Q: Which surface of the target does this 86-residue minibinder cover? The target is a predicted heme/steroid binding protein from Pedobacter, and the sequence may be only one domain of it.
Target sequence: MDLPEYTKQQLALRNGEDKPQIWVAYNGLIYDVGESRLWRNGKHYEHWAGQDLTDELADAPHTAGVFEKFTPVGKLKP
Starting binder sequence: QDAIRRQLAAEAREYLRLLAESRPLSDELARRKAQQFIIREARQEPAVARSVEVGPGGERPFRELSRRSRRRISRIAEEAVREARQ

Computed backbone of the complex, before any changes:
């Protein structure tokens, strides 16, 4: 249980513009997706970069596996 | 509604404080960054979307929002900028 905790504001900075990292959060964990071609080739960065996607992805049929290949970089503070 | 607005201003103020650690912020740039932060919060939280009158999805940039939404977001952003300067 040694992951660093970040606030929503700290997450929001990692949007590829304010800071070079591109992070997303899902179910309380933060993932660095900046090196993923699937994420980088997606359009509409403003819809996900630096954001908590938990509610947005709740209705998607295969959300459970999207982040299993990533090692979290942190936890999102409630 | 007042509680949500106050919380948004406080959260935007903290976002600006963190951003200022990495780059100089004029008042104009800080206001624009606070506006962007608030729009992203509205995307993530339906109660925030309702309080600033942003439609479902929240995908429009600031300039394409209604006049009422732009005014509400700007007042919160201005409060955040003012308080960040204190």
């Amino acid at each position: 249980m040694d992951l660093p905790e970040y606030t929503k504001q700290q997450l929001a900075l990692r949007n590829g513009e304010d800071k070079p990292q591109i992070w997303v959060a899902y179910n309380g964990l933060i993932y660095d997706v900046g090196e993923s071609r699937l994420w980088r080739n997606g359009k509409h960065y403003e819809h996900w970069a630096g954001q908590d996607l938990t509610d947005e992805l709740a209705d998607a049929p295969h959300t459970a596996g999207v982040f299993e290949k990533f090692t979290p970089v942190g936890k999102l503070k409630p | 509604q007042d509680a949500i607005r106050r919380q948004l201003a406080a959260e935007a103020r903290e976002y600006l404080r963190l951003l200022a650690e990495s780059r100089p912020l004029s008042d104009e740039l800080a206001r624009r960054k606070a506006q962007q932060f608030i729009i992203r919060e509205a995307r993530q939280e339906p109660a925030v979307a309702r309080s600033v009158e942003v439609g479902p999805g929240g995908e429009r940039p600031f300039r394409e929002l209604s006049r009422r939404s732009r005014r509400r977001i700007s007042r919160i952003a201005e409060e955040a900028v003012r308080e960040a300067r204190q």

A: It covers a mixed patch. One target helix offers K8, Q9, Q10, A12 and L13, the loop after it adds E17, D18 and K19, and a second stretch runs from E46 and H47 through Q51 and D52 to E56. So there is a small greasy area around A12 and L13, with positive charge at K8 and K19 and negative charge at E17, D18, D52, D55 and E56. The binder's first two helices do most of the work. On helix 1, E11 pairs with the target's K8, while Y15, L18 and L19 gather around its L13. On helix 2, K33 faces the target's E17 and D18, F37 meets its Q9 and A12, and R43 and Q44 reach its second stretch. All of this, the structures and the verdicts on binding alike, comes out of prediction; none of it has been measured.

Q: The first mutant combines E11P+L18P, both on helix 1. In the parent, E11 makes a salt bridge to the target's K8 and a backbone hydrogen bond to its Q9, and L18 lies against the target's Q9, Q10 and L13. What happens?

A: Predicted binding is much weaker, and the parent stays. The model no longer settles on a trustworthy placement, so there are no new contacts to read. A likely reason is that proline disrupts helices, and here two of them enter the helix that carries much of the interface.

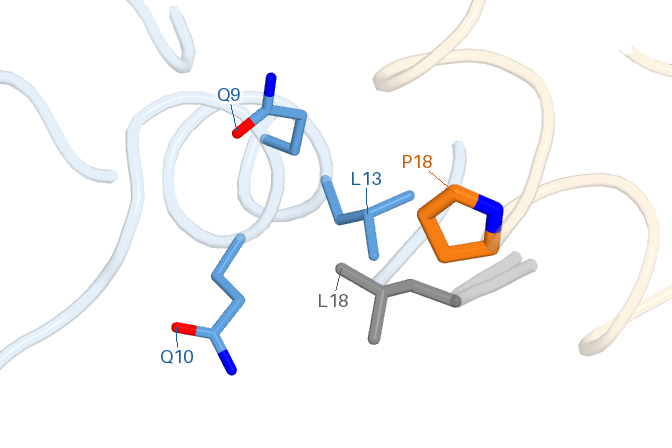
Binder change L18P beside the target's Q9, Q10 and L13, with the old side chain in gray, the new one in orange and the target in blue. Dashes in these pictures mark polar contacts in a single prediction; a bond that most other predictions lack is treated as absent in the text.

Q: Now E11D+R40N. E11 does the same job as before, and R40, on helix 2, rests on the target's Q51. Does trimming both side chains matter?

A: The modelled interface improves, and this mutant becomes the parent. D11 keeps the salt bridge to the target's K8 and the backbone hydrogen bond to its Q9, and N40 still touches Q51. The listed contacts are unchanged, so they don't explain the gain or say which change brings it.

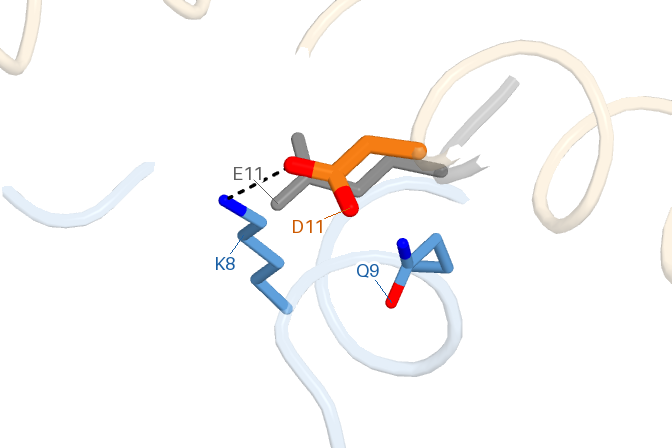
Binder change E11D beside the target's K8 and Q9.

Q: Next is K33M+N40I+R43E+E59A. K33 has salt bridges to the target's E17 and D18, N40 touches its Q51, R43 contacts its H47 and hydrogen-bonds to Q51, and E59 offers a backbone hydrogen bond to H47. How does the mutant fare?

A: Predicted affinity decreases sharply, so the parent is kept. No reliable pose emerges. Charge is the probable trouble: M33 cannot pair with the target's acidic E17 and D18, and R43E puts a negative side chain near its E56. The four changes can't be separated, though.

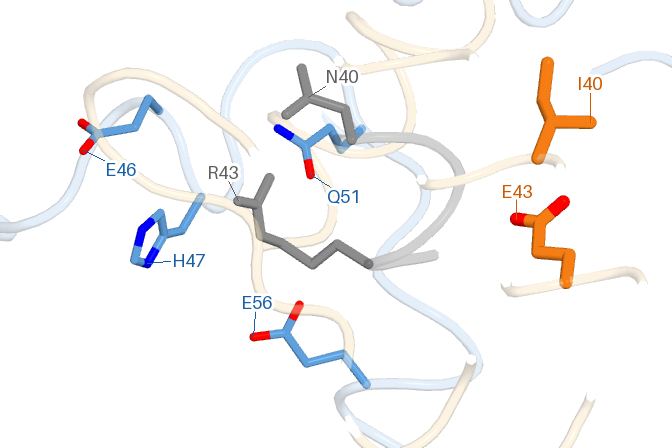
Binder changes R43E and N40I, laid onto the parent's pose, near the target's E46, H47, Q51 and E56.

Q: What about I39V+N40R? I39 has no steady contact with the target, while N40 sits on its Q51.

A: The modelled interface deteriorates, though not drastically, and the parent remains. R40 still touches the target's Q51, V39 touches nothing steadily, and the binder's Q44 loses its contact with the target's D52. Perhaps arginine's charge simply finds no partner at neutral Q51, but the contacts give only a thin explanation.

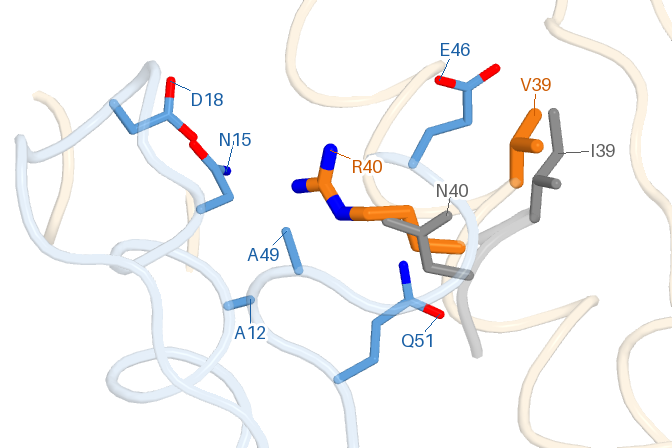
Binder changes N40R and I39V, with the target's A12, N15, D18, E46, A49 and Q51.

Q: And D11A+N40Y? D11 holds the target's K8 by a salt bridge and its Q9 through the backbone; N40 touches Q51.

A: Predicted binding is much weaker, and the parent is unchanged. Y40 actually gains ground, reaching the target's A12 as well as Q51. But A11 keeps only the backbone hydrogen bond to Q9, and the binder's E41 also loses its packing against K8. The likely cost is at position 11, where alanine has no charge to offer the lysine.

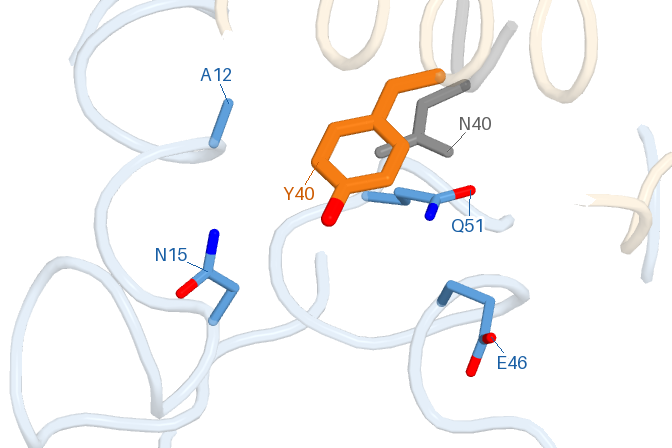
Binder change N40Y near the target's A12, N15, E46 and Q51.

Q: Consider E14R+R43A. E14 lies against the target's Q9, and R43 touches its H47 and hydrogen-bonds to Q51.

A: The modelled interface deteriorates badly, and the parent stands. The prediction gives no dependable pose. Alanine is too small and nonpolar to stand in for R43's hydrogen bond, which may be part of the reason; the effect of E14R is not isolated.

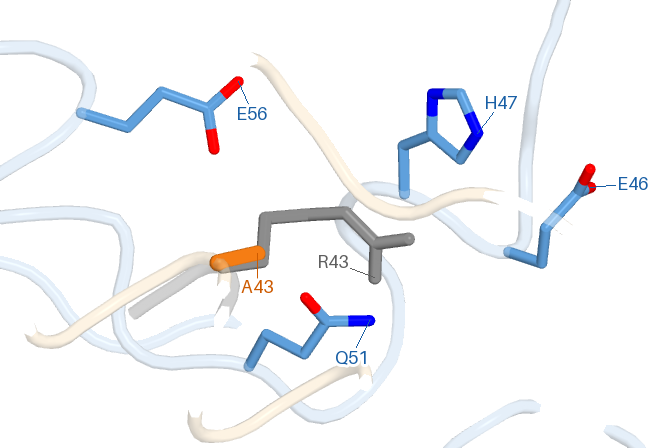
Binder change R43A, laid onto the parent's pose, near the target's E46, H47, Q51 and E56.

Q: Then E14G+K33N+N40Y+E59L. The old residues touch the target's Q9 from E14, E17 and D18 from K33, Q51 from N40, and H47 from the backbone of E59. What does the prediction say?

A: Predicted affinity falls steeply, so nothing is carried forward. Again the placement is uncertain. N33 is polar but uncharged, so it can't form salt bridges with the target's E17 and D18. That is a plausible contributor, but glycine in a helix could also hurt.

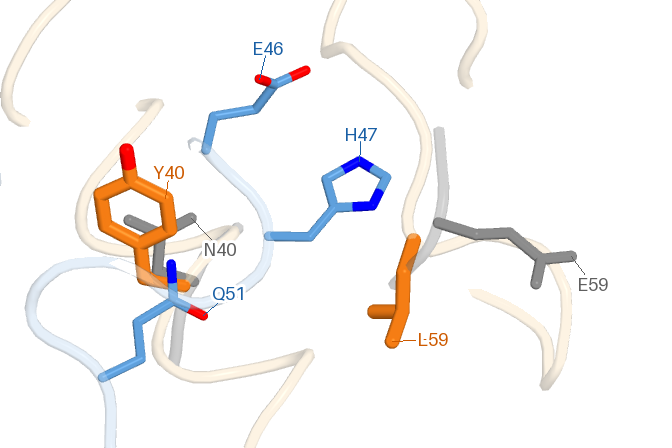
Binder changes N40Y and E59L, laid onto the parent's pose, near the target's E46, H47 and Q51.

Q: How about L19W+K33N? L19 nestles against the target's L13 and D18, and K33 pairs with E17 and D18.

A: Predicted binding is far weaker, and the parent holds its place. No trusted pose comes back. Tryptophan is greasy like leucine but much bulkier, so it may not fit beside L13. The loss of charge at position 33 is an equally reasonable suspect.

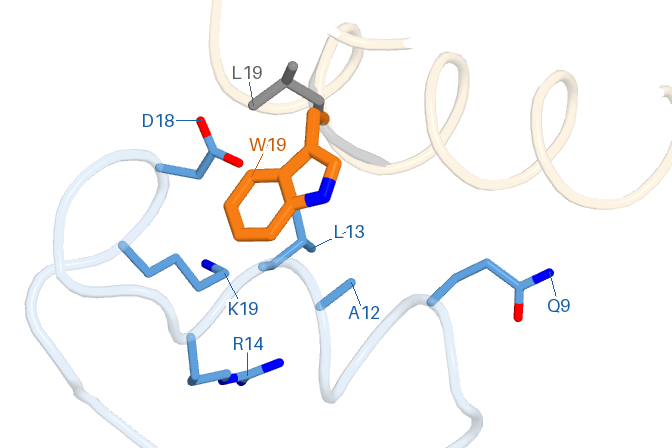
Binder change L19W, laid onto the parent's pose, near the target's Q9, A12, L13, R14, D18 and K19.

Q: The next mutant is A34T+N40Q+E41Q+E78R. A34 and E78 have no steady contact with the target, N40 touches its Q51, and E41 has a salt bridge to its K8.

A: The modelled interface is much poorer, and the parent is retained. The binder shifts on the target. Q40 keeps Q51, but Q41 has only a faint contact with K8, the binder's L18 loses the target's L13, and R43 loses H47. Neutral glutamine can't make E41's salt bridge, though that alone may not account for the shift.

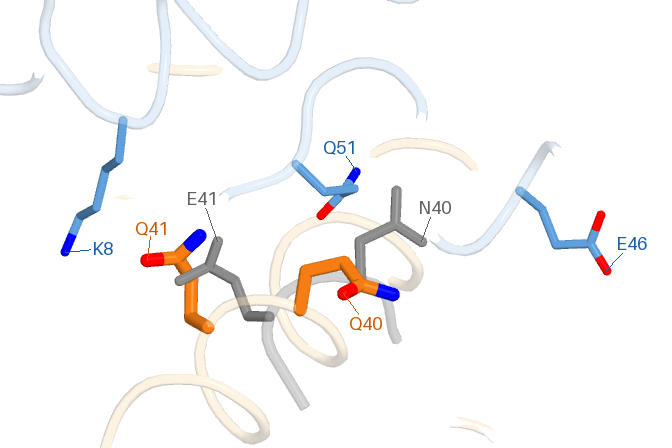
Binder changes N40Q and E41Q near the target's K8, E46 and Q51.

Q: D11T+L18M+R23K+N40R comes next. D11 holds the target's K8 and Q9, L18 covers Q9, Q10 and L13, R23 has a salt bridge to D18, and N40 meets Q51.

A: Predicted affinity drops heavily, leaving the parent in place. The pose can't be trusted, so the new contacts are unknown. Threonine carries no charge for the target's K8, which probably hurts; R23K at least keeps a positive charge. The blame can't be divided further.

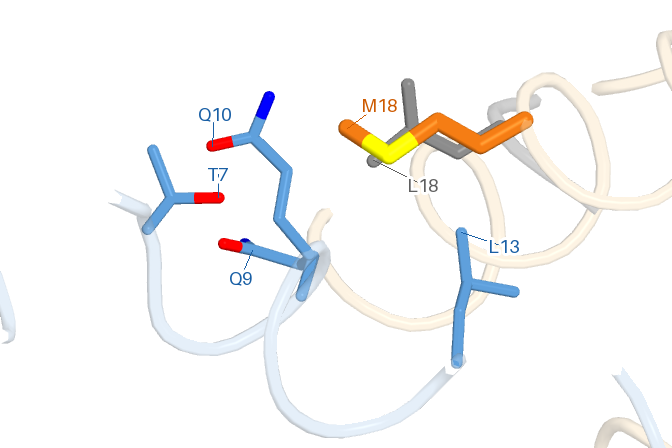
Binder change L18M near the target's T7, Q9, Q10 and L13.

Q: Now S22E+E41Q+E59P+I73V. S22, at the end of helix 1, and I73, on helix 4, have no steady contact. E41 pairs with the target's K8, and E59's backbone hydrogen-bonds to H47.

A: Predicted binding is stronger, and this mutant becomes the new parent. E22 forms a salt bridge with the target's K19, P59 rests against H47, Q41 keeps only a slight touch on K8, and V73 stays clear of the target. The new pairing of opposite charges at K19 is the likeliest help, but the four changes arrive together and none is proven responsible.

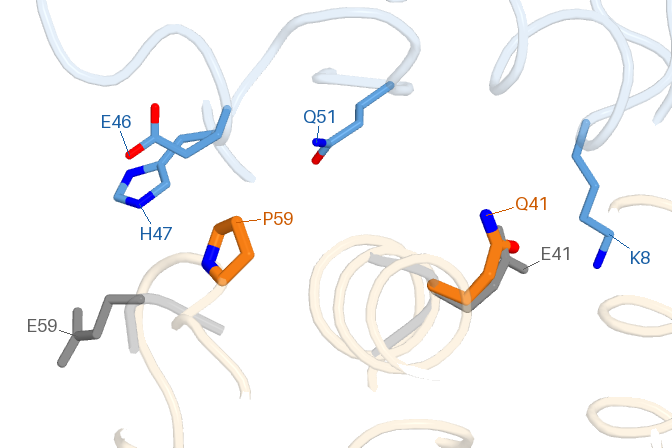
Binder changes E59P and E41Q, with the old binder laid onto the new pose, near the target's K8, E46, H47 and Q51.

Q: From that parent, take F37I+Q41E+Q44N+E45D. F37 lies on the target's Q9 and A12, Q41 and E45 graze K8, and Q44 contacts Q51 and D52, with its side chain hydrogen-bonded to D52's backbone.

A: The modelled interface deteriorates, and the parent stays. E41 does regain the salt bridge to the target's K8. Against that, I37 only brushes A12, N44 has faint contacts with D52 and D55, D45 touches nothing steadily, and D11 loses its backbone hydrogen bond to Q9. Asparagine is shorter than glutamine and isoleucine lacks phenylalanine's flat ring, so reduced reach is a fair guess.

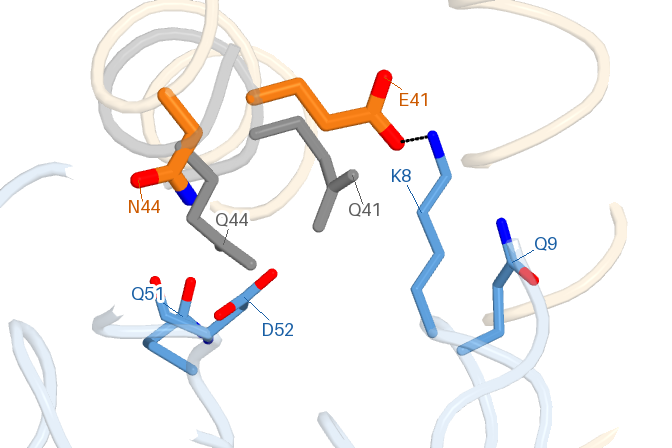
Binder changes Q44N and Q41E near the target's K8, Q9, Q51 and D52.

Q: What of L18D+L19T+K33R+E45D? L18 covers the target's Q9, Q10 and L13, L19 meets L13 and D18, K33 pairs with E17 and D18, and E45 lightly touches K8.

A: Predicted binding weakens greatly, and the parent is untouched. The model can't place this mutant with confidence. The probable culprit is lost greasy surface, since a charged aspartate and a polar threonine replace two leucines near the target's L13. K33R keeps its charge, but this mix can't show whether arginine would serve there.

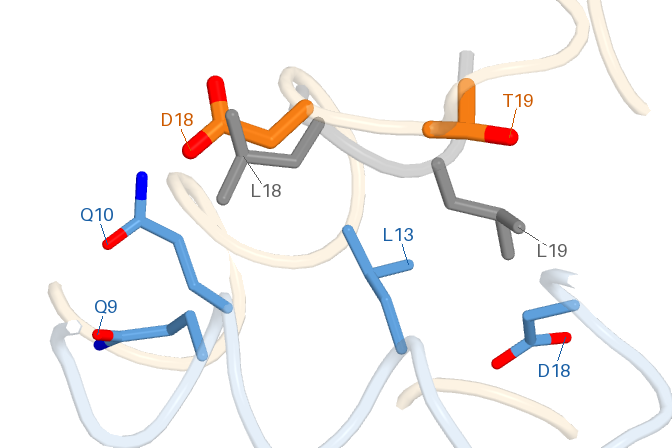
Binder changes L18D and L19T, laid onto the parent's pose, near the target's Q9, Q10, L13 and D18.

Q: And L18I+K33N+E45D+P59K? L18, K33 and E45 do what they did a moment ago, and P59 rests against the target's H47.

A: Predicted affinity is sharply lower, so the parent continues. There is no firm pose to inspect. I18 is as greasy as leucine, which makes the missing positive charge opposite the target's E17 and D18 a more obvious concern, though isoleucine's different shape and the lysine at 59 aren't cleared.

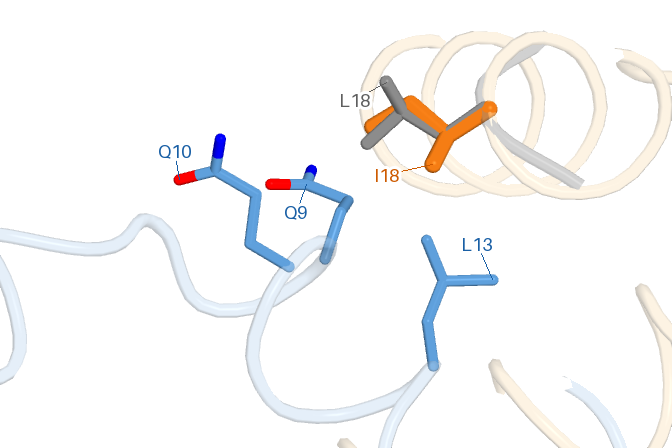
Binder change L18I, laid onto the parent's pose, near the target's Q9, Q10 and L13.

Q: Try E14M+Y15F+F37H+Q44N. E14 touches the target's Q9. Y15 covers Q9, A12 and L13 and hydrogen-bonds to D18. F37 meets Q9 and A12, and Q44 holds Q51 and D52.

A: The modelled interface worsens, and the parent is kept. M14 stays on the target's Q9, and F15 keeps its three neighbours but loses D18, as expected without tyrosine's hydroxyl. H37 and N44 make only faint contacts, and D11's backbone hydrogen bond to Q9 goes. New touches from D11 to Q9 and from the binder's P61 to H47 don't make up for it.

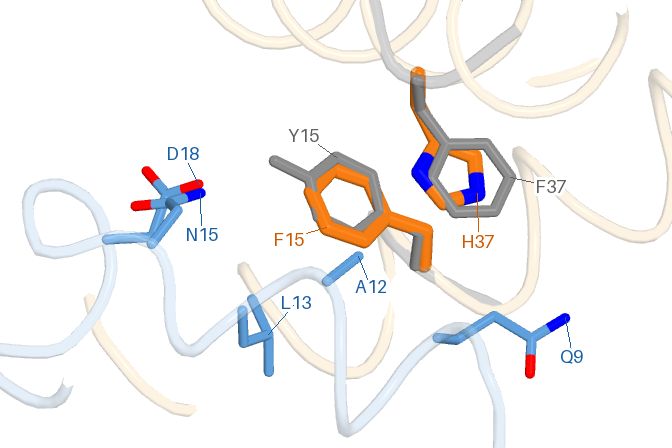
Binder changes Y15F and F37H near the target's Q9, A12, L13, N15 and D18.

Q: Next, L18M+K33E. L18 covers the target's Q9, Q10 and L13, and K33 pairs with E17 and D18.

A: Predicted binding is much weaker, and the parent remains. The binder lands somewhere else: M18 now touches the target's L38, H44 and T63, and E33 makes a salt bridge to its K43. A negative side chain would repel E17 and D18, which may be why the original site is abandoned.

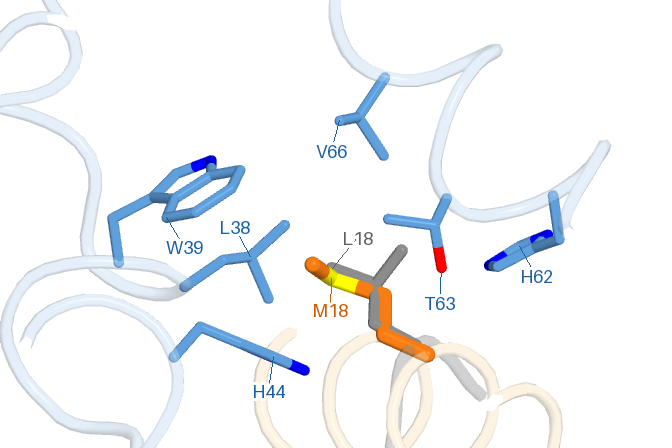
Binder change L18M, with the old binder laid onto the new pose, near the target's L38, W39, H44, H62, T63 and V66.

Q: What if L18M comes with L19G instead? L19 lies against the target's L13 and D18.

A: The modelled interface deteriorates, but less severely, and the parent stands. M18 keeps all of L18's contacts, while G19 hardly meets L13. Glycine has no side chain to fill that space, the likeliest cause. Elsewhere the binder's R23 gains a salt bridge to D18, F37 reaches K8 and N40 hydrogen-bonds to Q51, but Y15 loses D18, K33 loses E17 and Q44 loses its packing on Q51.

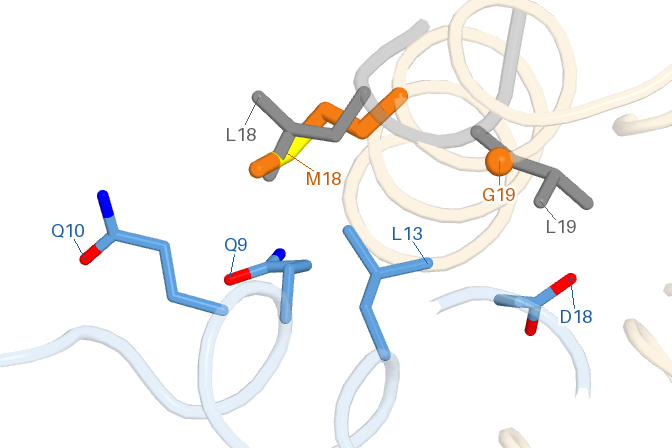
Binder changes L18M and L19G near the target's Q9, Q10, L13 and D18.

Q: Then E14N+Y15L+L18M+V48F. E14, Y15 and L18 hold their usual places, and V48, on helix 3, has no steady contact.

A: Predicted affinity decreases markedly, and the parent is not replaced. N14 and M18 keep their predecessors' contacts, and F48 only skims the target's K8. L15 loses A12 and the hydrogen bond to D18, which a purely greasy side chain can't make. The binder's E22 also lets go of K19, and Q44 of Q51. Added contacts from R23 to D18, and from F37 and Q41 to K8, don't compensate.

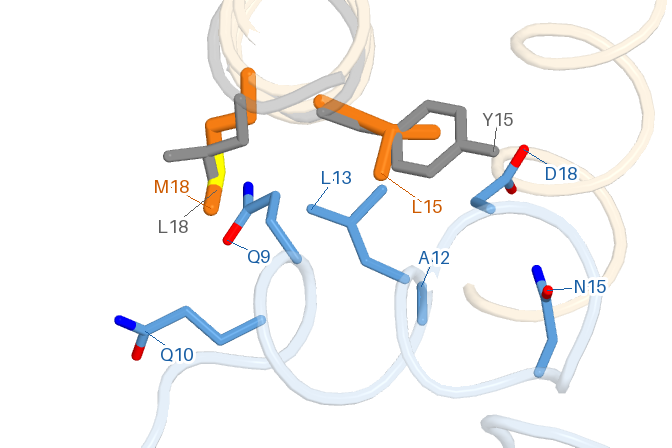
Binder changes Y15L and L18M near the target's Q9, Q10, A12, L13, N15 and D18.

Q: Y15L also appears with just one partner, Q41E. Y15 has the contacts described above, and Q41 grazes the target's K8. Does this mutant do better than the parent?

A: No, predicted binding is weaker, and the parent is kept. E41 gains its salt bridge to the target's K8, and R23 gains one to D18. L15, however, keeps only Q9 and L13, and Q44 loses both Q51 and its bond to D52's backbone. Losing tyrosine's ring and hydroxyl probably outweighs the extra charge pairs.

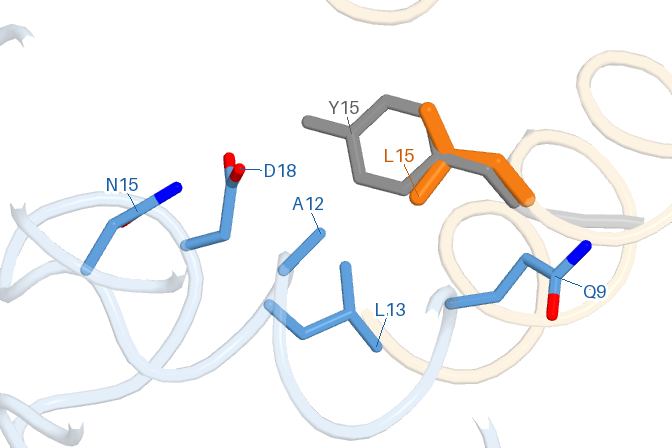
Binder change Y15L near the target's Q9, A12, L13, N15 and D18.

Q: So which design is the overall best, and how does it compare with the start?

A: It is the S22E+E41Q+E59P+I73V mutant, which also carries E11D+R40N. Its predicted binding is far stronger than the starting design's, and its modelled interface is a confident one.
Final binder sequence: QDAIRRQLAADAREYLRLLAEERPLSDELARRKAQQFIINQARQEPAVARSVEVGPGGPRPFRELSRRSRRRVSRIAEEAVREARQ

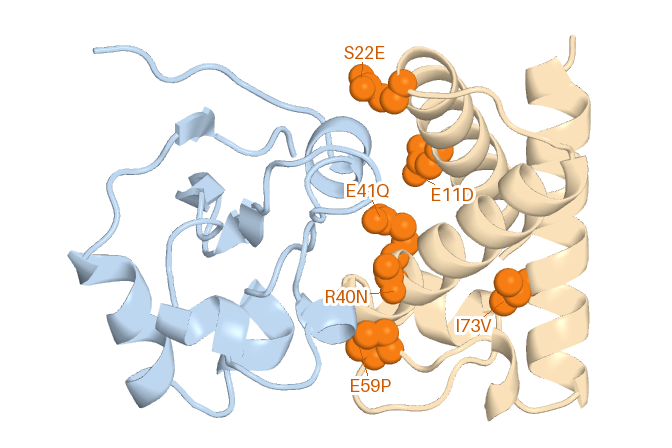
The whole final complex, with the target in pale blue, the binder in pale orange and the side chains that differ from the start as orange spheres.

Q: What, then, does this target want from a binder?

A: The predictions favor matching its charges first. Position 11 wants a short or medium acid for the target's K8: aspartate and glutamate both serve, while proline, alanine and threonine all appear in much weaker mutants. Position 33 wants lysine facing E17 and D18; every mutant that replaces it fares far worse, though always with other changes alongside. Glutamate at 22 looks useful against K19, but its benefit isn't isolated.

Around the target's L13, keep leucine at 18 and 19. Methionine at 18 can preserve the contacts, yet no mutant carrying it improves. Tyrosine at 15 supplies both a ring and a hydrogen bond to D18, and neither phenylalanine nor leucine replaces it successfully. Phenylalanine at 37 appears better than isoleucine or histidine.

Toward the second stretch, the predictions favor arginine at 43 and glutamine at 44, with asparagine at 40 and proline at 59 belonging to the best design. Position 41 is less settled: glutamine appears in both a winning and a losing mutant, and restoring glutamate's salt bridge never brings a gain. Above all, avoid proline within helix 1, acids opposite E17 and D18, and polar or undersized side chains beside L13. Most of these lessons come from combined changes, so they are leanings to test one position at a time.